# Nanobody mutations at the RGS16 interface

The target was the RGS domain of human Regulator of G-protein signaling 16 (RGS16).

Target sequence: SFDLLLSSKNGVAAFHAFLKTEFSEENLEFWLACEEFKKIRSATKLASRAHQIFEEFICSEAPKEVNIDHETHELTRMNLQTATATCFDAAQGKTRTLMEKDSYPRFLKSPAYRDLA

Starting nanobody, numbered sequentially: QVQLVETGGGLVQPGGSLRLSCTASGFTFSRRRMNWVRQAPGKGLEWLSGIRSDGDSTYYADSVKGRFTISRDNAKNTLYLQMNSLQPDDTAVYFCAKGASFYRSSSYISLYIRYWGQGTQVTVSS

A model of the two together, with the target as the first chain:
Amino acid sequence: SFDLLLSSKNGVAAFHAFLKTEFSEENLEFWLACEEFKKIRSATKLASRAHQIFEEFICSEAPKEVNIDHETHELTRMNLQTATATCFDAAQGKTRTLMEKDSYPRFLKSPAYRDLA
Amino acid sequence: QVQLVETGGGLVQPGGSLRLSCTASGFTFSRRRMNWVRQAPGKGLEWLSGIRSDGDSTYYADSVKGRFTISRDNAKNTLYLQMNSLQPDDTAVYFCAKGASFYRSSSYISLYIRYWGQGTQVTVSS
């Protein structure tokens, strides 16, 4: 399952390499950044990291902009005003769903997956 | 705000060529990934090609690889698609799209692409 893939270091590495061949790796990189973000305990570091993630992946000029709908984009922008560990949860969920419904089926048919299995 | 306008479509015979253009405004075109997508009559959306902001990183769906060439002119805020060896199955409305990721599934392309042009019709018929 996709959940099992994301819980495996080898699985994530294979999937990341696959996404690079499709130029869609930013969705996985964002998801992973959000997982590490949730581990931050310092309020100062959490606020700083939240702005870094937003500038890298979310804002309209982001170099690695992920694909999320307008409502999720605006919610995430508003959440940064009081950045908490959950401020990216909606965006993270949307990018996970996109990968699961779009990229993951193709990965399962790829040589990278067969070599992993 | 964001505007994408496709031109260059038309009627062409099998084996022929067309060059599509997409003029962009309302965003920093030179910093954004761009894509071409098409929709054949009665079918879903099909991603065709993508290009990174530098113009050198280009990607193609298997169905068009070797026949289509994506390019961009950042000074003119213009995206291009050179289409060679056109066949009747290439008949479709062609769209340029602003986006960070390349989409392969027709069911998710329209859900997650936020900015589209109105499209230009390409008809390949003898």
């Amino acid at each position: 399952s996709f959940d099992l893939l994301l819980s495996s270091k080898n699985g994530v590495a294979a999937f990341h390499a696959f996404l690079k061949t499709e130029f869609s790796e930013e969705n996985l990189e964002f998801w992973l950044a959000c997982e590490e973000f949730k581990k931050i305990r310092s309020a100062t570091k959490l606020a700083s990291r939240a702005h870094q993630i937003f500038e890298e992946f979310i804002c309209s000029e982001a170099p690695k902009e992920v694909n999320i709908d307008h409502e999720t984009h605006e919610l995430t922008r508003m959440n940064l005003q009081t950045a908490t560990a959950t401020c990216f949860d909606a965006a993270q969920g949307k990018t996970r769903t996109l990968m699961e419904k779009d990229s993951y089926p193709r990965f399962l048919k790829s040589p990278a997956y067969r070599d992993l299995a | 705000q964001v505007q994408l306008v496709e031109t260059g479509g038309g009627l062409v015979q099998p084996g022929g060529s067309l060059r599509l253009s997409c003029t962009a405004s309302g965003f920093t075109f030179s910093r954004r990934r761009m894509n071409w997508v098409r929709q054949a009559p009665g079918k879903g959306l099909e991603w065709l090609s993508g290009i990174r902001s530098d113009g050198d990183s280009t990607y193609y769906a298997d169905s068009v690889k070797g026949r289509f060439t994506i390019s961009r002119d950042n000074a003119k805020n213009t995206l291009y698609l050179q289409m060679n060896s056109l066949q009747p199955d290439d008949t479709a409305v062609y769209f340029c799209a602003k986006g960070a990721s390349f989409y392969r599934s027709s069911s998710y392309i329209s859900l997650y692409i936020r900015y589209w042009g109105q499209g230009t019709q390409v008809t390949v018929s003898s």

All structures and binding outcomes here were predicted by computer, not measured.

## Candidate 1: R31Y and Y103L

Together, R31Y and Y103L were expected to reduce affinity relative to the starting design, the initial template. Arg31 in CDR1 had only grazed target Glu61, and Tyr103 in CDR3 had brushed target Leu98 and Asp102. The mutant could not be placed reliably, and such marginal contacts did not explain the setback.

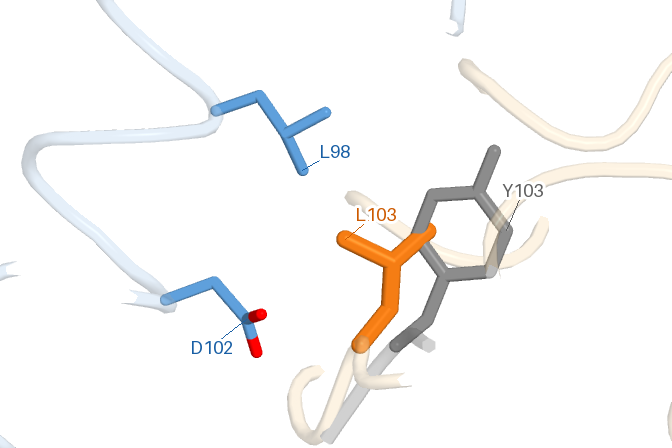
Y103L near target Leu98 and Asp102, with the old binder overlaid on the new pose, the old side chain gray, the new one orange and target residues blue. Dashes in these pictures mark polar contacts in a single prediction; a bond that most other predictions lack is treated as absent in the text.

## Candidate 2: R33Y and Y108Q

The pairing of R33Y with Y108Q was computed to be unfavorable. Arg33 in CDR1 had formed a salt bridge with target Glu26, while Tyr108 in CDR3 had rested against target Leu98 and Lys101. Losing the charge or the aromatic surface could have mattered, but the mutant's pose was too uncertain to say.

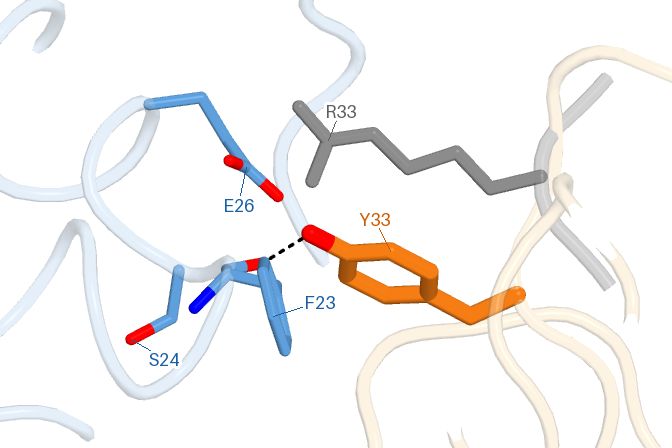
R33Y beside target Phe23, Ser24 and Glu26.

## Candidate 3: R52M and A100N

Reduced affinity was expected from R52M with A100N. Arg52 in CDR2 had lain against target Phe23 and paired with Glu25, and Ala100 in CDR3 had touched target Glu65. Methionine cannot form a salt bridge and asparagine needs more room than alanine, though no dependable pose emerged to support either explanation.

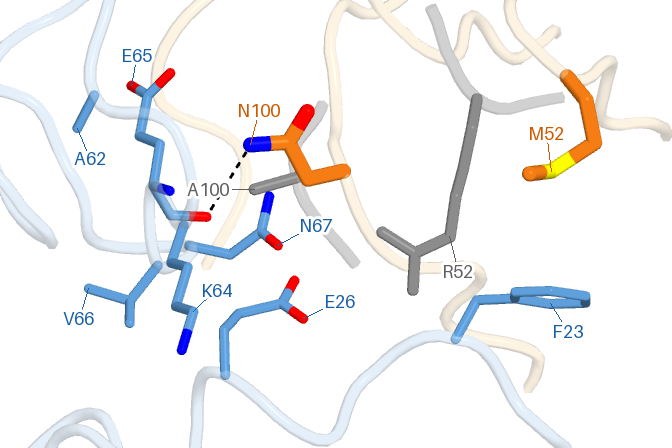
A100N and R52M among target residues including Phe23, Glu26, Glu65 and Asn67.

## Candidate 4: A100G and R104D

A100G combined with R104D was computed to be unfavorable, leaving the template unchanged. Ala100 had contacted target Glu65, and Arg104 in CDR3 had pressed against the like-charged target Arg106. Aspartate might seem a natural partner there, but the complex could not be modelled with confidence, and the old contacts left the result unexplained.

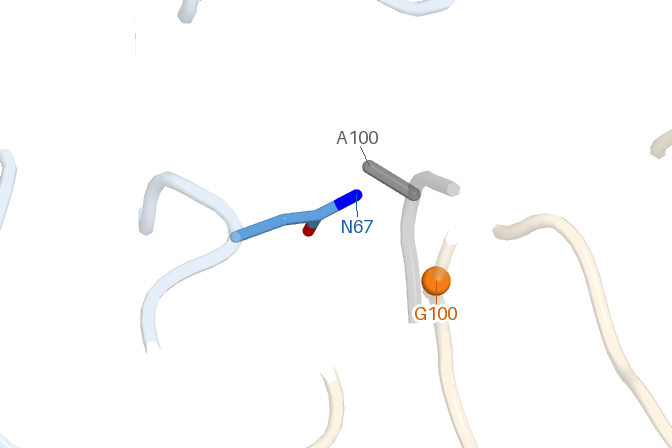
A100G near target Asn67, with the old binder overlaid on the new pose.

## Candidate 5: A100G and Y103I

A100G with Y103I was expected to enhance affinity, and this candidate became the template. Gly100 only skimmed target Glu65 and Asn67, but Ile103 settled against target Asn67 and Leu98, whereas tyrosine had hardly engaged the surface. Binder Arg104 and Tyr112 also gained hydrogen bonds, to target Asp102 and the Lys94 backbone respectively. A compact branched side chain may have fitted better, or glycine may have let the loop adjust; their contributions were not separated.

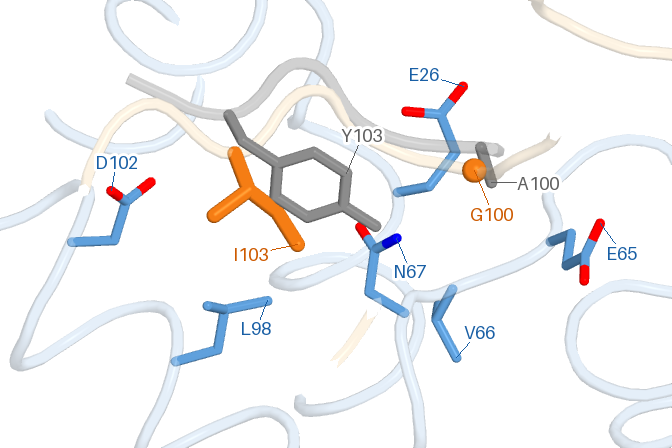
Y103I and A100G with target Glu65, Asn67, Leu98 and Asp102.

## Candidate 6: S101G and F102R

S101G and F102R were computed to be strongly favorable, and both CDR3 mutations were carried forward. Gly101 gave up serine's contact with target Ser24 and its side-chain hydrogen bonds to Asn27 and Asn67, keeping the backbone bond to Asn67. Arg102 lay against target Phe23 as phenylalanine had, and added a bond between their backbones. Elsewhere, binder Lys98 gained a bond to the backbone of target Ser60. A better main-chain fit plausibly outweighed the lost polar contacts.

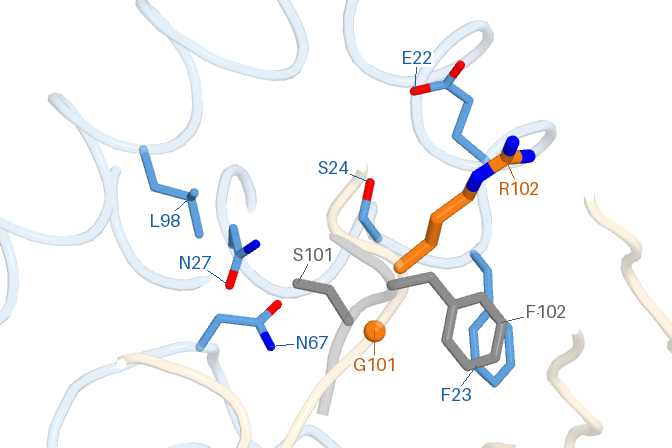
S101G and F102R near target Phe23, Ser24, Asn27 and Asn67.

## Candidate 7: I103Y and Y112M

A large reduction in affinity was expected for I103Y with Y112M. The restored Tyr103 kept contact with target Asn67 and Leu98, even adding a hydrogen bond to Asn67. However, Met112 in CDR3 lacked tyrosine's contact with target Asp69, and binder Gly101 lost its backbone bond to Asn67. Bulk at 103 or the missing ring at 112 may have unsettled the loop.

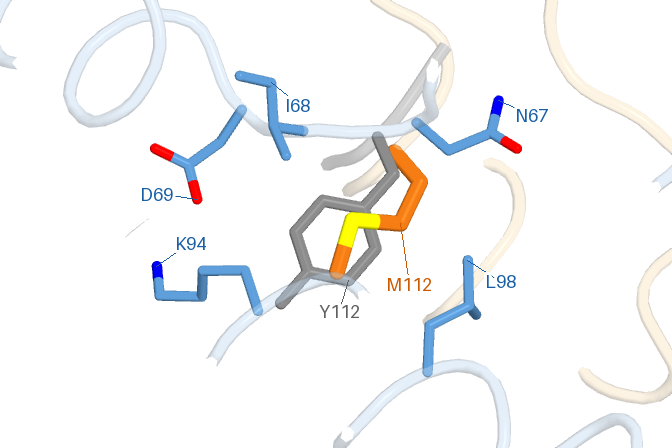
Y112M against target Asn67, Ile68, Asp69, Lys94 and Leu98.

## Candidate 8: K98N and Y112H

K98N plus Y112H was computed to be highly unfavorable. Binder Lys98 had held target Glu65 in a salt bridge and bonded to the Ser60 backbone; the shorter, neutral asparagine made no lasting contact. His112 bonded to the backbone of target Asn67 and touched Lys94, but no longer covered Ile68 and Asp69. Either loss could have been responsible.

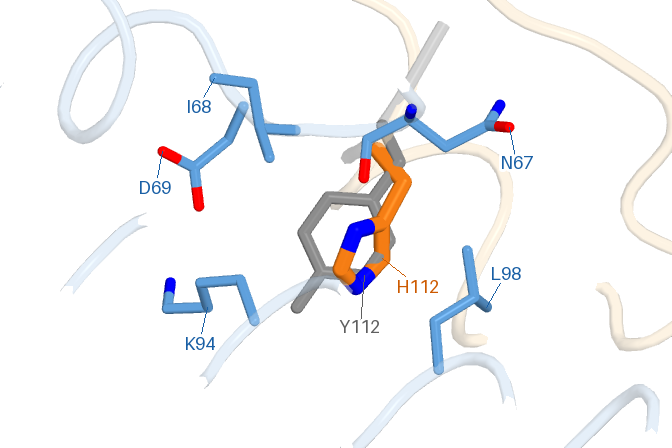
Y112H alongside target Asn67, Ile68, Asp69, Lys94 and Leu98.

## Candidate 9: R32K and R52M

Introducing R32K and R52M was expected to reduce affinity. Lys32 in CDR1 still bonded to the target backbone, and its salt bridge shifted from target Glu61 to Glu65. Met52 stayed against target Phe23 but forfeited arginine's salt bridges to Glu25 and Glu26. That lost charge seemed the likelier cost, although R52M was never tested alone.

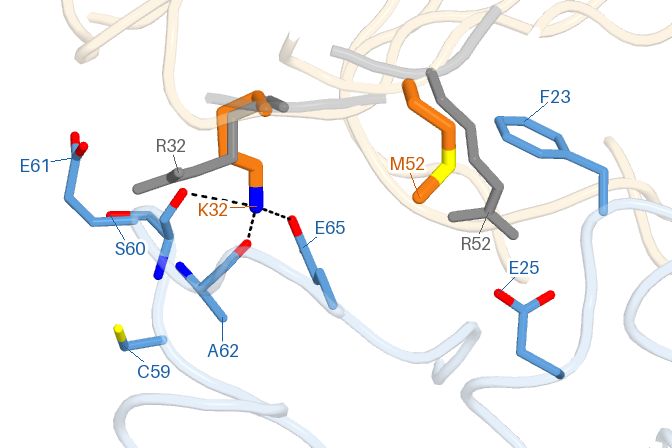
R32K and R52M with target Phe23, Glu25, Ser60, Glu61, Ala62 and Glu65.

## Candidate 10: R31K and R104Y

R31K with R104Y was expected to enhance affinity greatly, giving a new template. Lys31, like arginine before it, merely brushed target Pro63. Tyr104 retained the contact with target Arg106 and the backbone bond to Asp102, while adding packing and a hydrogen bond with Glu22. The contacts suggested that relieving charge repulsion and reaching Glu22 helped, though a contribution from Lys31 could not be excluded.

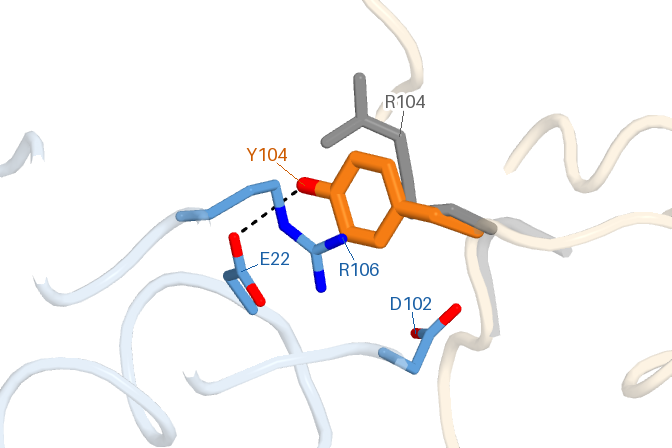
R104Y among target Glu22, Asp102 and Arg106.

## Candidate 11: R32S and Y104P

The computed effect of R32S with Y104P was very unfavorable. Arg32 had stretched along target Glu61, Ala62 and Pro63, supplying a salt bridge and bonds to the backbone; serine scarcely reached Ser60. Pro104 still touched target Arg106 but lost Glu22 and, having no amide hydrogen, could not donate a backbone bond to Asp102. Both mutations probably hurt.

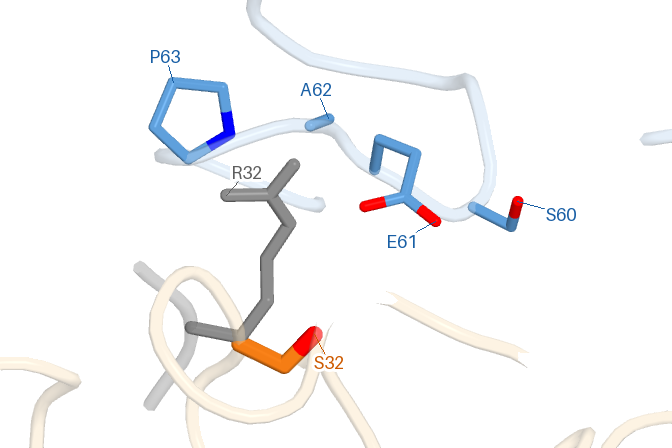
R32S beside target Ser60, Glu61, Ala62 and Pro63.

## Candidate 12: M34L and Y104D

M34L and Y104D were computed to be roughly neutral, so the template was retained. Binder residue 34 remained at the fringe of target Phe23. Asp104 traded the Glu22 contacts for a salt bridge with target Arg106 and kept its backbone bond to Asp102, despite their like charges. Binder Arg102 meanwhile left target Phe23 to pair with Glu22. These exchanges may have cancelled out. Given candidate 4, tolerance of aspartate perhaps depended on the surrounding loop.

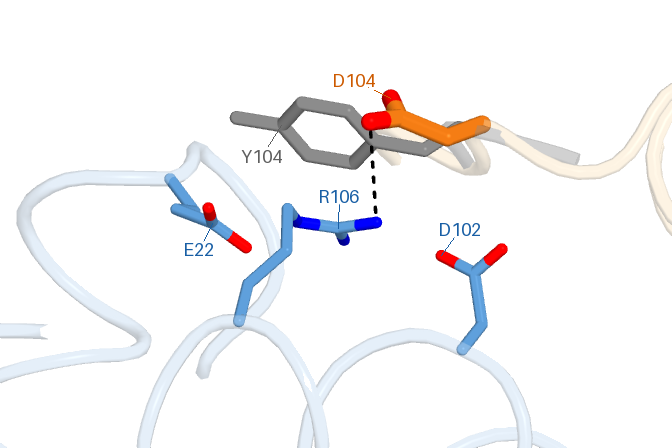
Y104D with target Glu22, Asp102 and Arg106.

## Candidate 13: R33K and R114H

R33K together with R114H was expected to reduce affinity sharply. Lys33 preserved the salt bridge to target Glu26 and the bond to the Phe23 backbone, but not that to the Glu65 backbone. His114 in CDR3 stayed against target His70 and His73 while losing the Glu65 salt bridge, the Ile68 contact and the His73 hydrogen bond. Arginine's reach and multiple donors seemed hard to replace at one or both sites.

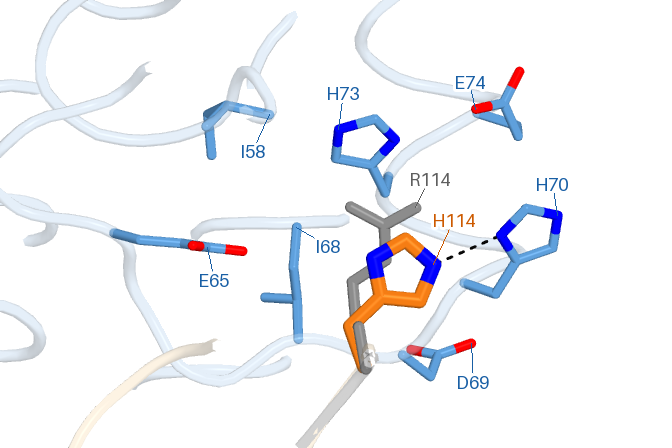
R114H near target Glu65, Ile68, His70 and His73.

## Candidate 14: G101S and Y108L

G101S with Y108L was computed to be markedly unfavorable and was not kept. Ser101 recovered its hydrogen bonds to target Asn27 and Asn67, whereas Leu108 lost tyrosine's contact with target Lys101. Farther away, binder Arg32 let go of target Ala62. As in candidate 6, serine's extra bonds accompanied the weaker prediction, though the smaller side chain at 108 may also have mattered.

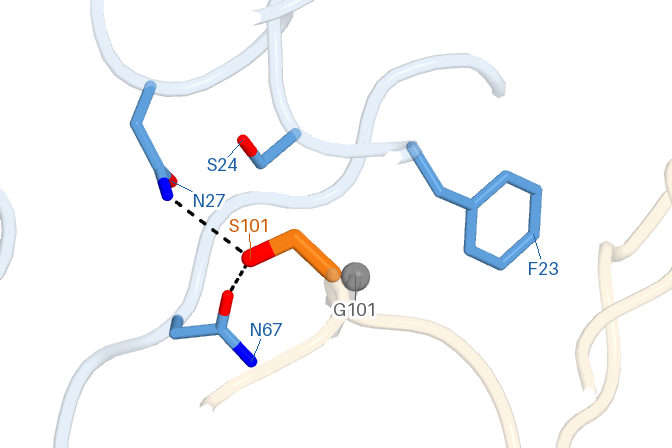
G101S next to target Phe23, Ser24, Asn27 and Asn67.

## The final design and what the target wants

Candidate 10 was the best overall, with a predicted affinity far above that of the start. It carried R31K, A100G, S101G, F102R, Y103I and R104Y.

Final sequence: QVQLVETGGGLVQPGGSLRLSCTASGFTFSKRRMNWVRQAPGKGLEWLSGIRSDGDSTYYADSVKGRFTISRDNAKNTLYLQMNSLQPDDTAVYFCAKGGGRIYSSSYISLYIRYWGQGTQVTVSS

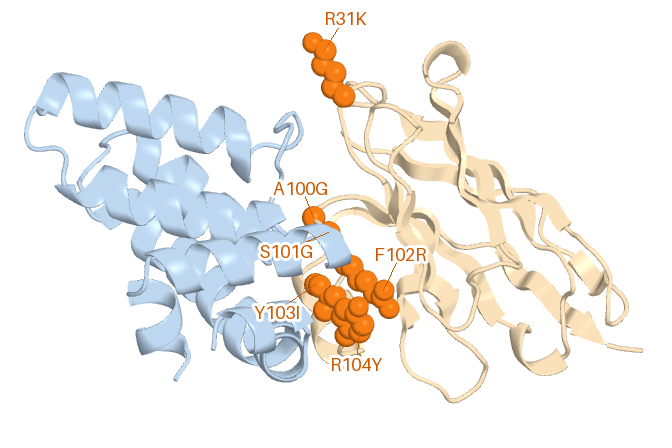
The final complex, with the target pale blue, the binder pale orange and side chains that differ from the start as orange spheres.

The predictions favored long, positively charged side chains facing the target's glutamates: binder Arg32 at Glu61, Arg33 at Glu26, Arg52 at Glu25 and Glu26, and Lys98 and Arg114 at Glu65. They also favored covering two hydrophobic residues. Target Phe23 was surrounded by binder Trp47, Tyr59 and the arginines at 33, 52 and 102, and target Leu98 by binder Ile103, Tyr108 and Tyr112.

Within CDR3, the preferred designs had glycines at 100 and 101, and backbone bonds to target Phe23, Asn67 and Asp102. At binder position 104, opposite target Arg106, tyrosine appeared preferable to arginine, and aspartate was comparable in the remodelled loop.

Because mutations came in pairs, these individual preferences remained inferences. On that basis, the predictions argued against shortening or neutralizing the basic anchors, shrinking the tyrosines at 108 and 112, restoring serine at 101 or tyrosine at 103, and placing proline at 104.